# Substitutions in a minibinder against ParE

The target is the plasmid stabilization system protein ParE, from Pseudomonadota.

Target sequence: MQLEWTQFALQDVERLSKFLFIRNPEAARKVVIMLADAPEMLLLHPQVGPPDESWYPREVRSLFVGSYEMIYELTDSHIIILRIWHTKEDR

Starting binder sequence: MSKLEQAEVFLRIFLELVPNPKGVEEGAEAAEKMKEAKESGEEDEETGESLLREAMRLFRRYLREEQ

In silico complex, binder last:
Amino acid sequence: MQLEWTQFALQDVERLSKFLFIRNPEAARKVVIMLADAPEMLLLHPQVGPPDESWYPREVRSLFVGSYEMIYELTDSHIIILRIWHTKEDR
Amino acid sequence: MSKLEQAEVFLRIFLELVPNPKGVEEGAEAAEKMKEAKESGEEDEETGESLLREAMRLFRRYLREEQ
């Protein structure tokens, strides 16, 4: 099982960290580490996140990390981090 | 997205957030290695994985809150 980040997911990390850094630099550092490390749990427990059936037939699930939601896709060989949202943010 | 491209984004984020002068220095050195790899065409999987591992090491060393 391999872990992959999309360009959009990494841009989300950057966007979210810059937004938070302006207000609370220490929190931004914690969040970036938390988001960067959280996908390792998915390698151990790929189906831990609740599924979002609106993506059917793609198996897309959410991993909630603090105040953030990581949207990931699970295939036979990959876990793909698709997007990351703050839970109060419009998609 | 290649491992090298992922490492590049993480290093950029690191350099925007790092509070420690030594972390700034080590981050800049890693960014230079990345730039050299891109300019020389050394974009193979092994090089990308090495740079990504280094970026994550810097994150954990310099961005983690101290006790």

Every structure and outcome described here is a computed prediction, and none rests on measured binding.

## p.Glu66Ile

The substitution p.Glu66Ile, in binder helix 3, is predicted to be harmful. Glu66 has no steady contact with ParE, and the variant cannot be placed reliably, so contacts do not explain the loss. The starting sequence remains the working design.

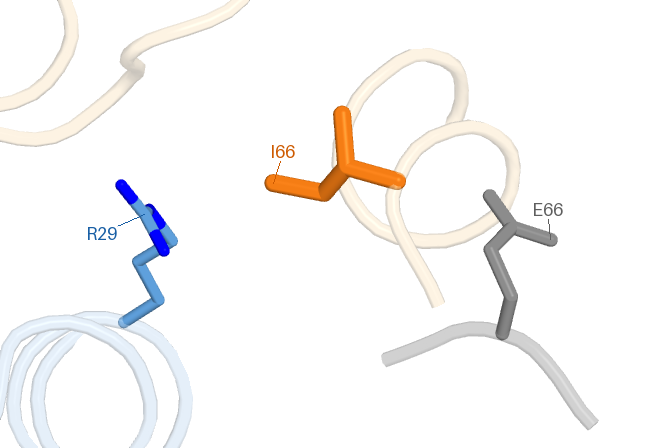
The p.Glu66Ile variant is laid onto the earlier pose, with the old side chain gray, the new one orange and target Arg29 blue. Only one of the repeated predictions is pictured each time, with dashes for its possible hydrogen bonds; only those that persist from model to model count as bonds in the text.

## p.Tyr62Leu

With p.Tyr62Leu, also in helix 3, the modelled interface improves, and the variant becomes the working design. Neither side chain steadily touches ParE, suggesting an indirect effect on packing. Binder Phe14 gains contact with target Val32 and Ile33, and binder Arg60 with Ile33. Meanwhile, binder Ile13 and Phe59 leave target Val32, and Phe59 also leaves target Ala36.

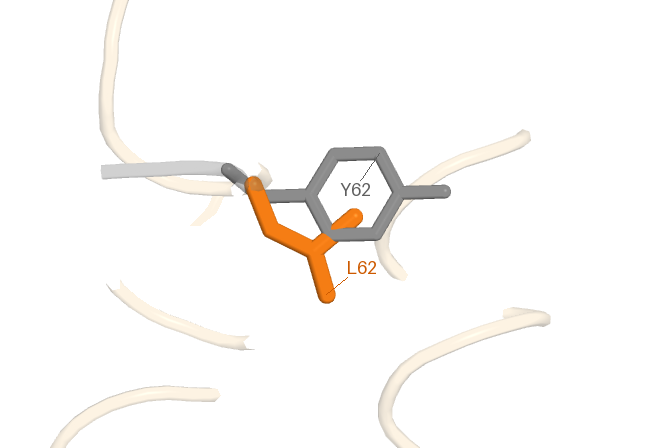
The p.Tyr62Leu site has no target residue close enough to draw.

## p.Ile13Leu, p.Phe14Met and p.Arg60Phe

Together, p.Ile13Leu, p.Phe14Met and p.Arg60Phe come out far behind in the prediction. In the working design, helix 1 sets Ile13 against target Val13 and Glu14, and Phe14 against target Val32 and Ile33. Arg60, in helix 3, forms a salt bridge to target Asp37 that phenylalanine cannot make. The variant has no dependable pose, and no single substitution can be blamed.

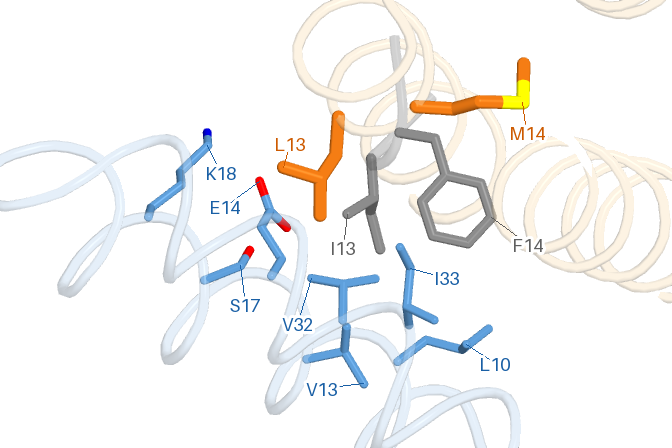
Substitutions p.Ile13Leu and p.Phe14Met appear with target residues including Val13, Glu14, Val32 and Ile33.

## p.Gln6Lys, p.Leu17Ile and p.Leu63Gln

A variant carrying p.Gln6Lys, p.Leu17Ile and p.Leu63Gln is predicted to bind much worse. Beforehand, binder Gln6 hydrogen-bonds to the backbone of target Trp5, binder Leu17 rests against target Phe21, Arg29 and Val32, and binder Leu63 covers target Arg29 and Ile33. Altered charge, branching or polarity could each disturb these contacts, but the variant's placement is uncertain.

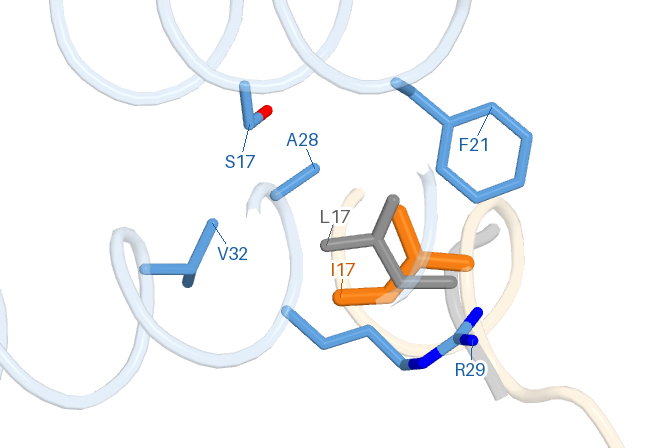
Substitution p.Leu17Ile is shown among target Ser17, Phe21, Ala28, Arg29 and Val32.

## p.Glu16Leu

The modelled interface deteriorates sharply with p.Glu16Leu in helix 1. Binder Glu16 forms a salt bridge with target Lys18, although it also lies near the like-charged target Glu14. Leucine only grazes these residues and target Phe21, and binder Phe14 loses target Ile33. The salt bridge apparently outweighs the repulsion.

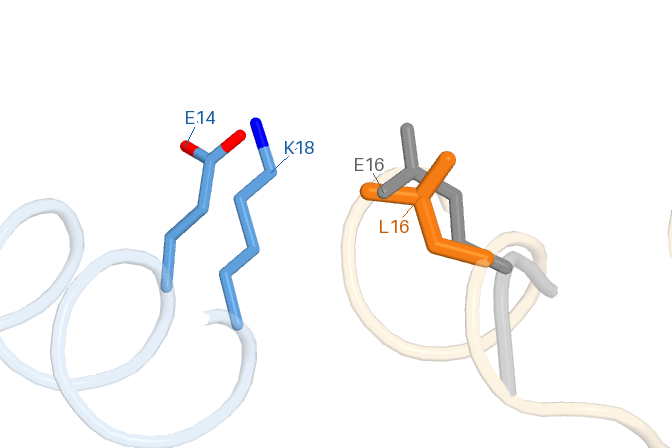
Substitution p.Glu16Leu is drawn with target Glu14 and Lys18.

## p.Gln6Arg, p.Val9Ile and p.Glu16Ile

Combining p.Gln6Arg, p.Val9Ile and p.Glu16Ile in helix 1 is predicted to be very harmful. The original residues meet target Trp5, Leu10 and Lys18, respectively, whereas no trustworthy arrangement emerges for their replacements. Losing the salt bridge again probably contributes, though the effects cannot be separated.

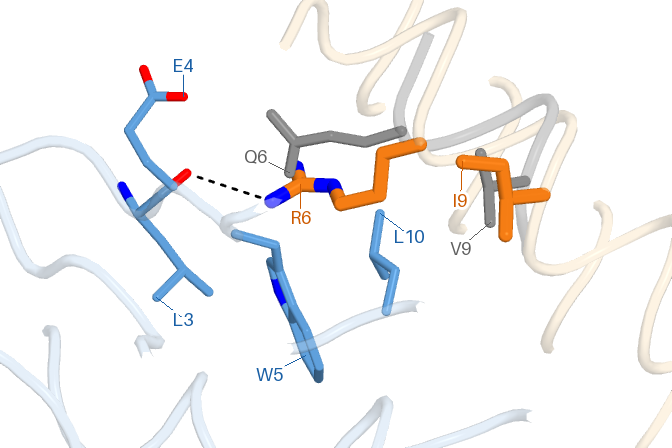
Substitutions p.Gln6Arg and p.Val9Ile appear with target Leu3, Glu4, Trp5 and Leu10.

## p.Glu66Ile on the Leu62 background

Made on the design that now carries Leu62, p.Glu66Ile again comes out behind in the prediction. Isoleucine brushes target Arg29, where glutamate had no steady partner, and binder Ile13 regains target Val32. These added contacts do not account for the decline.

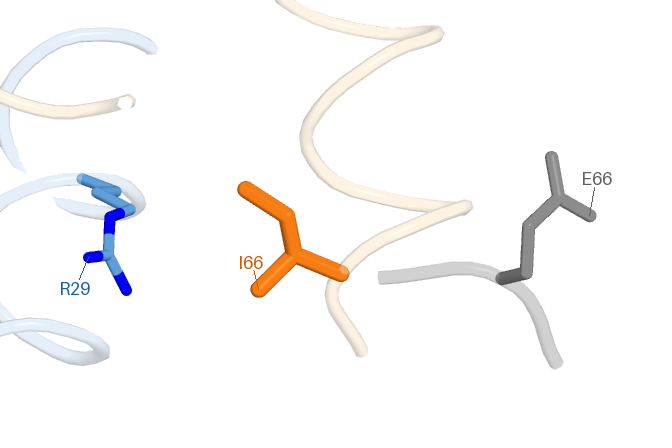
Substitution p.Glu66Ile is shown near target Arg29, with the old binder laid onto the new pose.

## p.Leu63Trp

The helix 3 variant p.Leu63Trp is predicted to bind far worse. Leucine fits against target Arg29 and Ile33, and the much larger indole ring may not find room there. Crowding remains an inference, because the variant lacks a reliable pose.

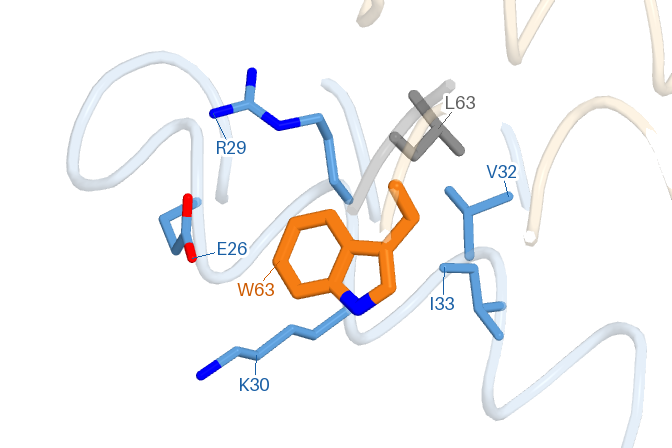
Substitution p.Leu63Trp is drawn with target Glu26, Arg29, Lys30, Val32 and Ile33.

## p.Ala31Leu, p.Phe59Ile and p.Glu66Ile

With p.Ala31Leu, p.Phe59Ile and p.Glu66Ile, the modelled interface improves greatly, and all three enter the working design. None of the replaced residues had a steady target contact in the preceding design. Now Ile59 meets target Ile33 and Ile66 lies against target Arg29, giving helix 3 additional nonpolar packing, while Leu31 in helix 2 stays off the interface.

Elsewhere, binder Met1 gains a backbone hydrogen bond with target Trp5 and contact with target Thr6, and binder Phe10 reaches target Val13. Binder Gln6 loses its hydrogen bond to Trp5, and binder Leu17 leaves target Val32. Since p.Glu66Ile alone was unfavorable, the gain seems to need at least one of its companions.

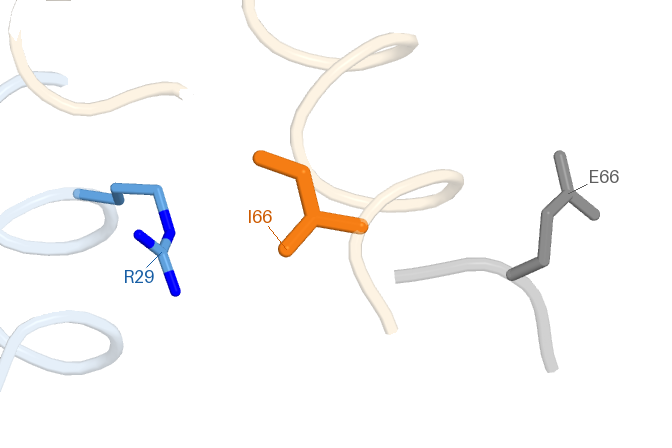
Substitution p.Glu66Ile appears beside target Arg29, with the old binder laid onto the new pose.

## p.Pro19Glu

In the loop after helix 1, p.Pro19Glu is predicted to be very harmful. A faint contact with target Arg29 gives way to an equally faint one with target Phe21. This explains little, but proline's restricted backbone may help hold the loop in shape.

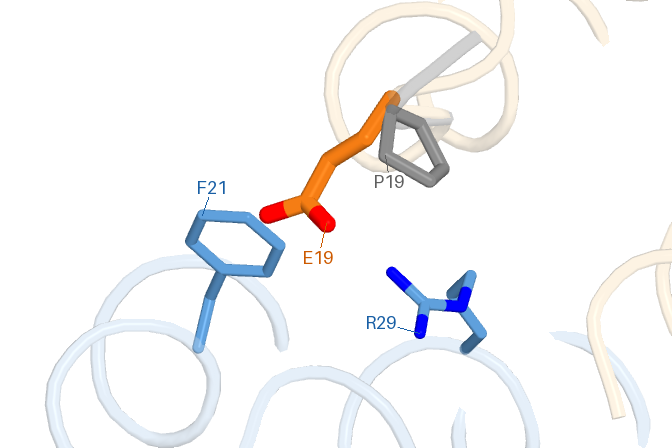
Substitution p.Pro19Glu is shown with target Phe21 and Arg29.

## p.Leu52Lys

The helix 3 substitution p.Leu52Lys falls far behind in the prediction. Leucine has no steady target partner, whereas lysine forms a salt bridge with target Glu40. However, binder Met1 loses its hydrogen bonds to target Glu4 and Trp5 and its packing against Thr6, which plausibly costs more than the new ion pair supplies.

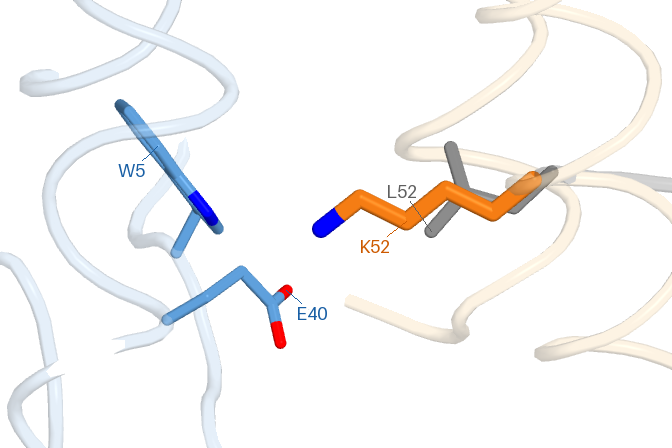
Substitution p.Leu52Lys is drawn with target Trp5 and Glu40.

## p.Pro19Leu

The p.Pro19Leu variant is predicted to bind much worse. Leucine gives up proline's light touch on target Arg29 and finds no lasting replacement. With both a charged and a nonpolar residue faring poorly, loop geometry looks a likelier cause than polarity.

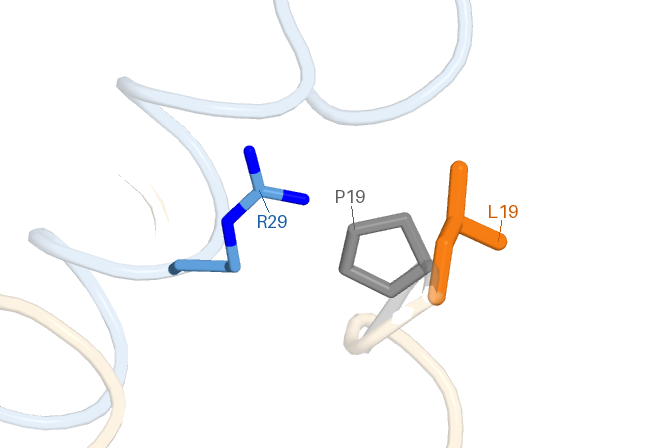
Substitution p.Pro19Leu appears with target Arg29.

## p.Glu16Arg

On reversing the charge with p.Glu16Arg, the modelled interface deteriorates markedly. Arginine could in principle pair with target Glu14, but it only skims that residue, and the bridge to target Lys18 disappears. This again suggests that binder position 16 needs an acid.

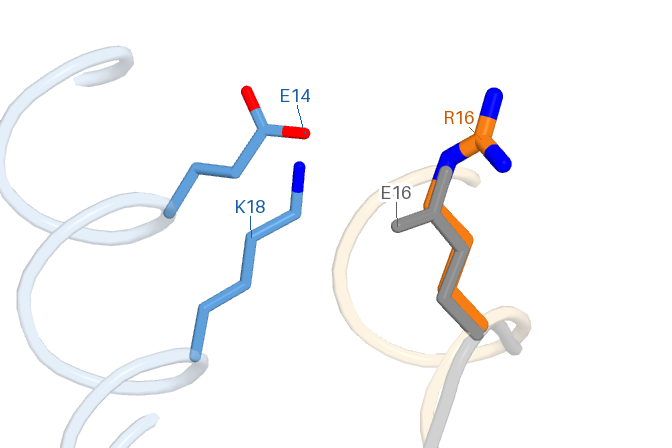
Substitution p.Glu16Arg is shown with target Glu14 and Lys18.

## p.Val9Ala

In helix 1, p.Val9Ala is predicted to be helpful, and it joins the working design. Both residues sit against target Leu10, so the contacts do not reveal why. Alanine favors helices more than the β-branched valine does, and its smaller size may also ease the fit.

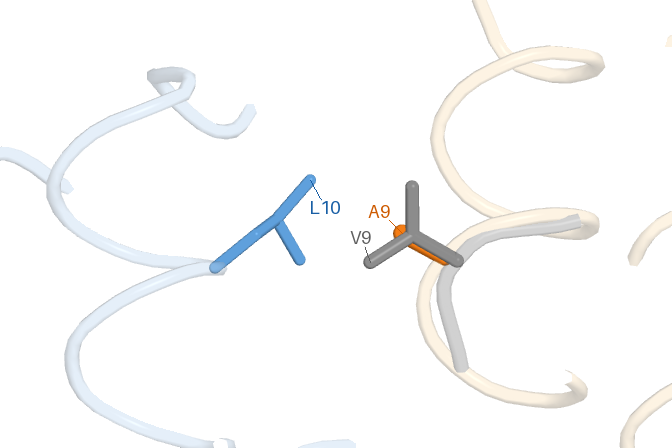
Substitution p.Val9Ala is drawn beside target Leu10.

## p.Pro19Gly

Against the updated working design, p.Pro19Gly comes out behind in the prediction. The marginal contact with target Arg29 vanishes. Glycine permits far more backbone motion than proline, so the result is consistent with a loop that benefits from rigidity.

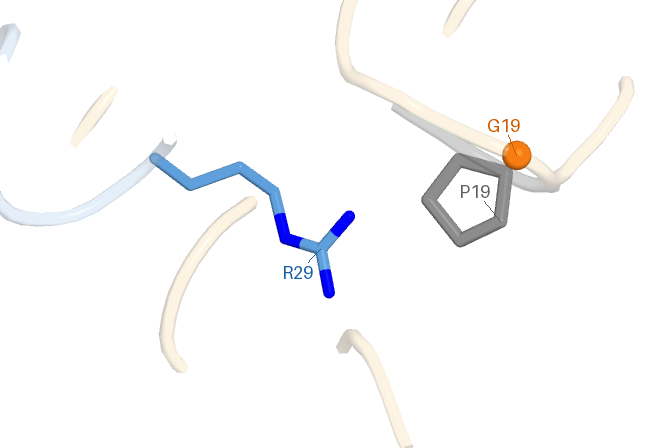
Substitution p.Pro19Gly appears with target Arg29.

## p.Pro19Glu on the Ala9 background

With Ala9 in place, the p.Pro19Glu variant is predicted to bind worse, by a smaller margin than before. The loop residue again trades a glancing contact with target Arg29 for one with target Phe21, apparently no compensation for losing proline.

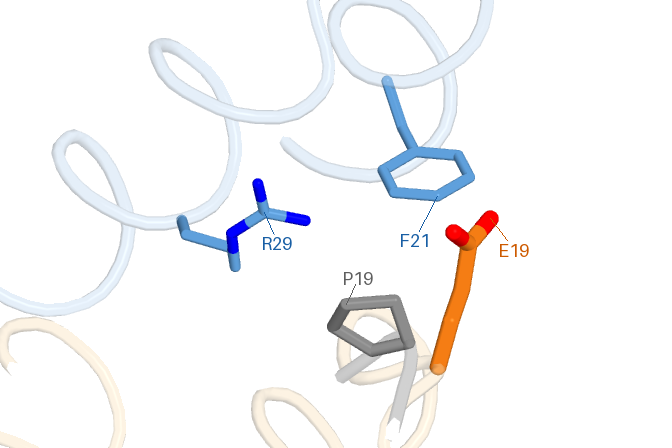
Target Phe21 and Arg29 are drawn with p.Pro19Glu.

## p.Glu29Arg

The helix 2 substitution p.Glu29Arg is predicted to be harmless but offers no clear gain, so it is not retained. Neither side chain engages ParE steadily. A salt bridge appears between binder Arg12 and target Glu14, without evident benefit.

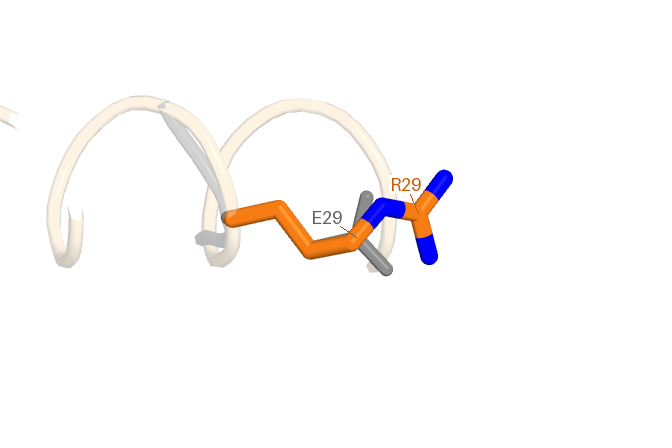
The p.Glu29Arg site is shown with no target residue near enough to include.

## p.Leu52Lys on the Ala9 background

The modelled interface deteriorates when p.Leu52Lys is made alongside Ala9. This time lysine merely brushes target Trp5 and Glu40. Binder Met1 again loses its backbone hydrogen bond with Trp5, suggesting that Leu52 indirectly supports the binder's N-terminal contacts.

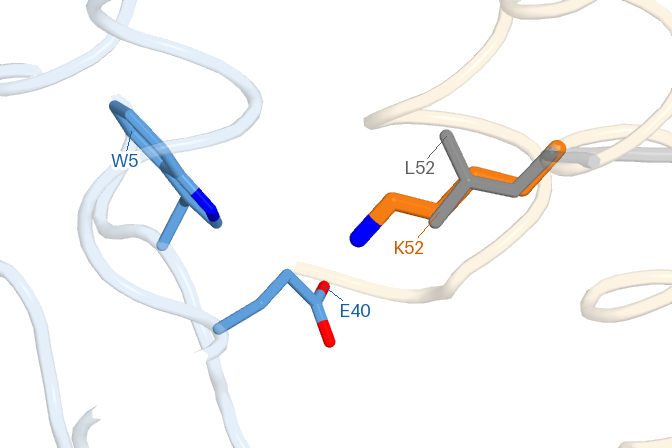
Target Trp5 and Glu40 are shown with p.Leu52Lys.

## p.Glu16Leu, p.Pro19Glu and p.Leu52Lys

The combination of p.Glu16Leu, p.Pro19Glu and p.Leu52Lys is predicted to be very harmful. Leu16 leans on target Glu14 but cannot bridge to Lys18, while Glu19 and Lys52 scarcely reach target Phe21 and Glu40, respectively. Binder Met1 loses its hold on target Trp5 and Thr6. These individually unfavorable substitutions do not rescue one another.

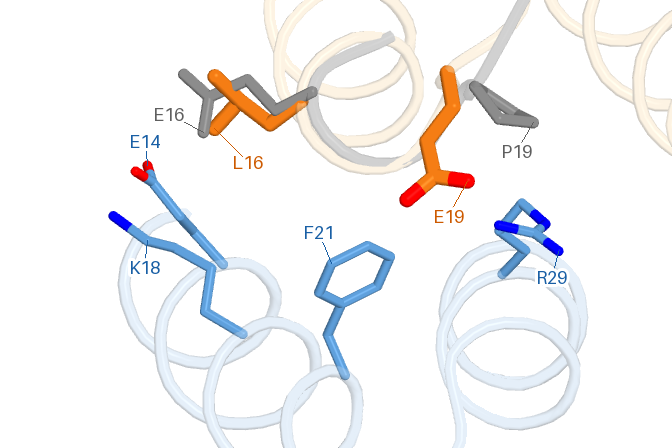
Substitutions p.Glu16Leu and p.Pro19Glu appear with target Glu14, Lys18, Phe21 and Arg29.

## The design with p.Val9Ala, p.Ala31Leu, p.Phe59Ile, p.Tyr62Leu and p.Glu66Ile

The best design overall carries these five substitutions. It is predicted to bind far better than the starting binder, and its interface is modelled with confidence.

Final binder sequence: MSKLEQAEAFLRIFLELVPNPKGVEEGAEALEKMKEAKESGEEDEETGESLLREAMRLIRRLLREIQ

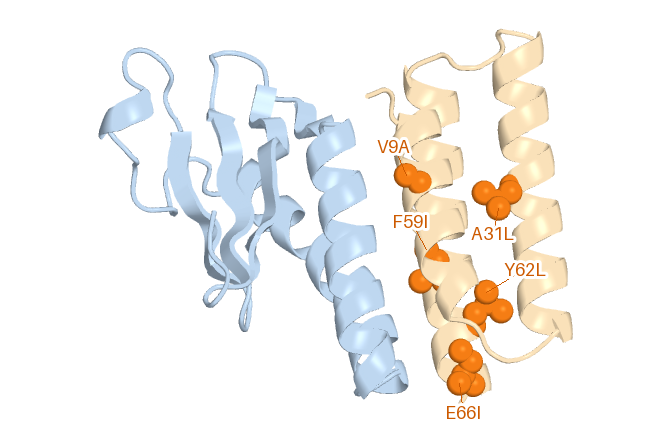
The final complex shows the target in pale blue, the binder in pale orange and the side chains that differ from the start as orange spheres.

The predictions favor a largely nonpolar face built from binder helices 1 and 3. In helix 1, a small Ala9 meets target Leu10, while Phe10, Ile13, Phe14 and Leu17 cover a surface including target Trp5, Val13, Phe21, Arg29 and Val32. In helix 3, Met56, Ile59, Leu63 and Ile66 supply medium-sized hydrophobic side chains against target Ala36, Ile33 and Arg29. Away from direct contact, leucine is preferred to tyrosine at binder position 62.

Polar contacts complete the favored interface. Binder Met1 and Lys3 hydrogen-bond to the target's N-terminal strand, an acidic Glu16 pairs with target Lys18, and a basic Arg60 pairs with target Asp37. The predictions argue against removing the acid at binder position 16, replacing Pro19, introducing lysine at 52 or tryptophan at 63, and adding Ile66 on its own.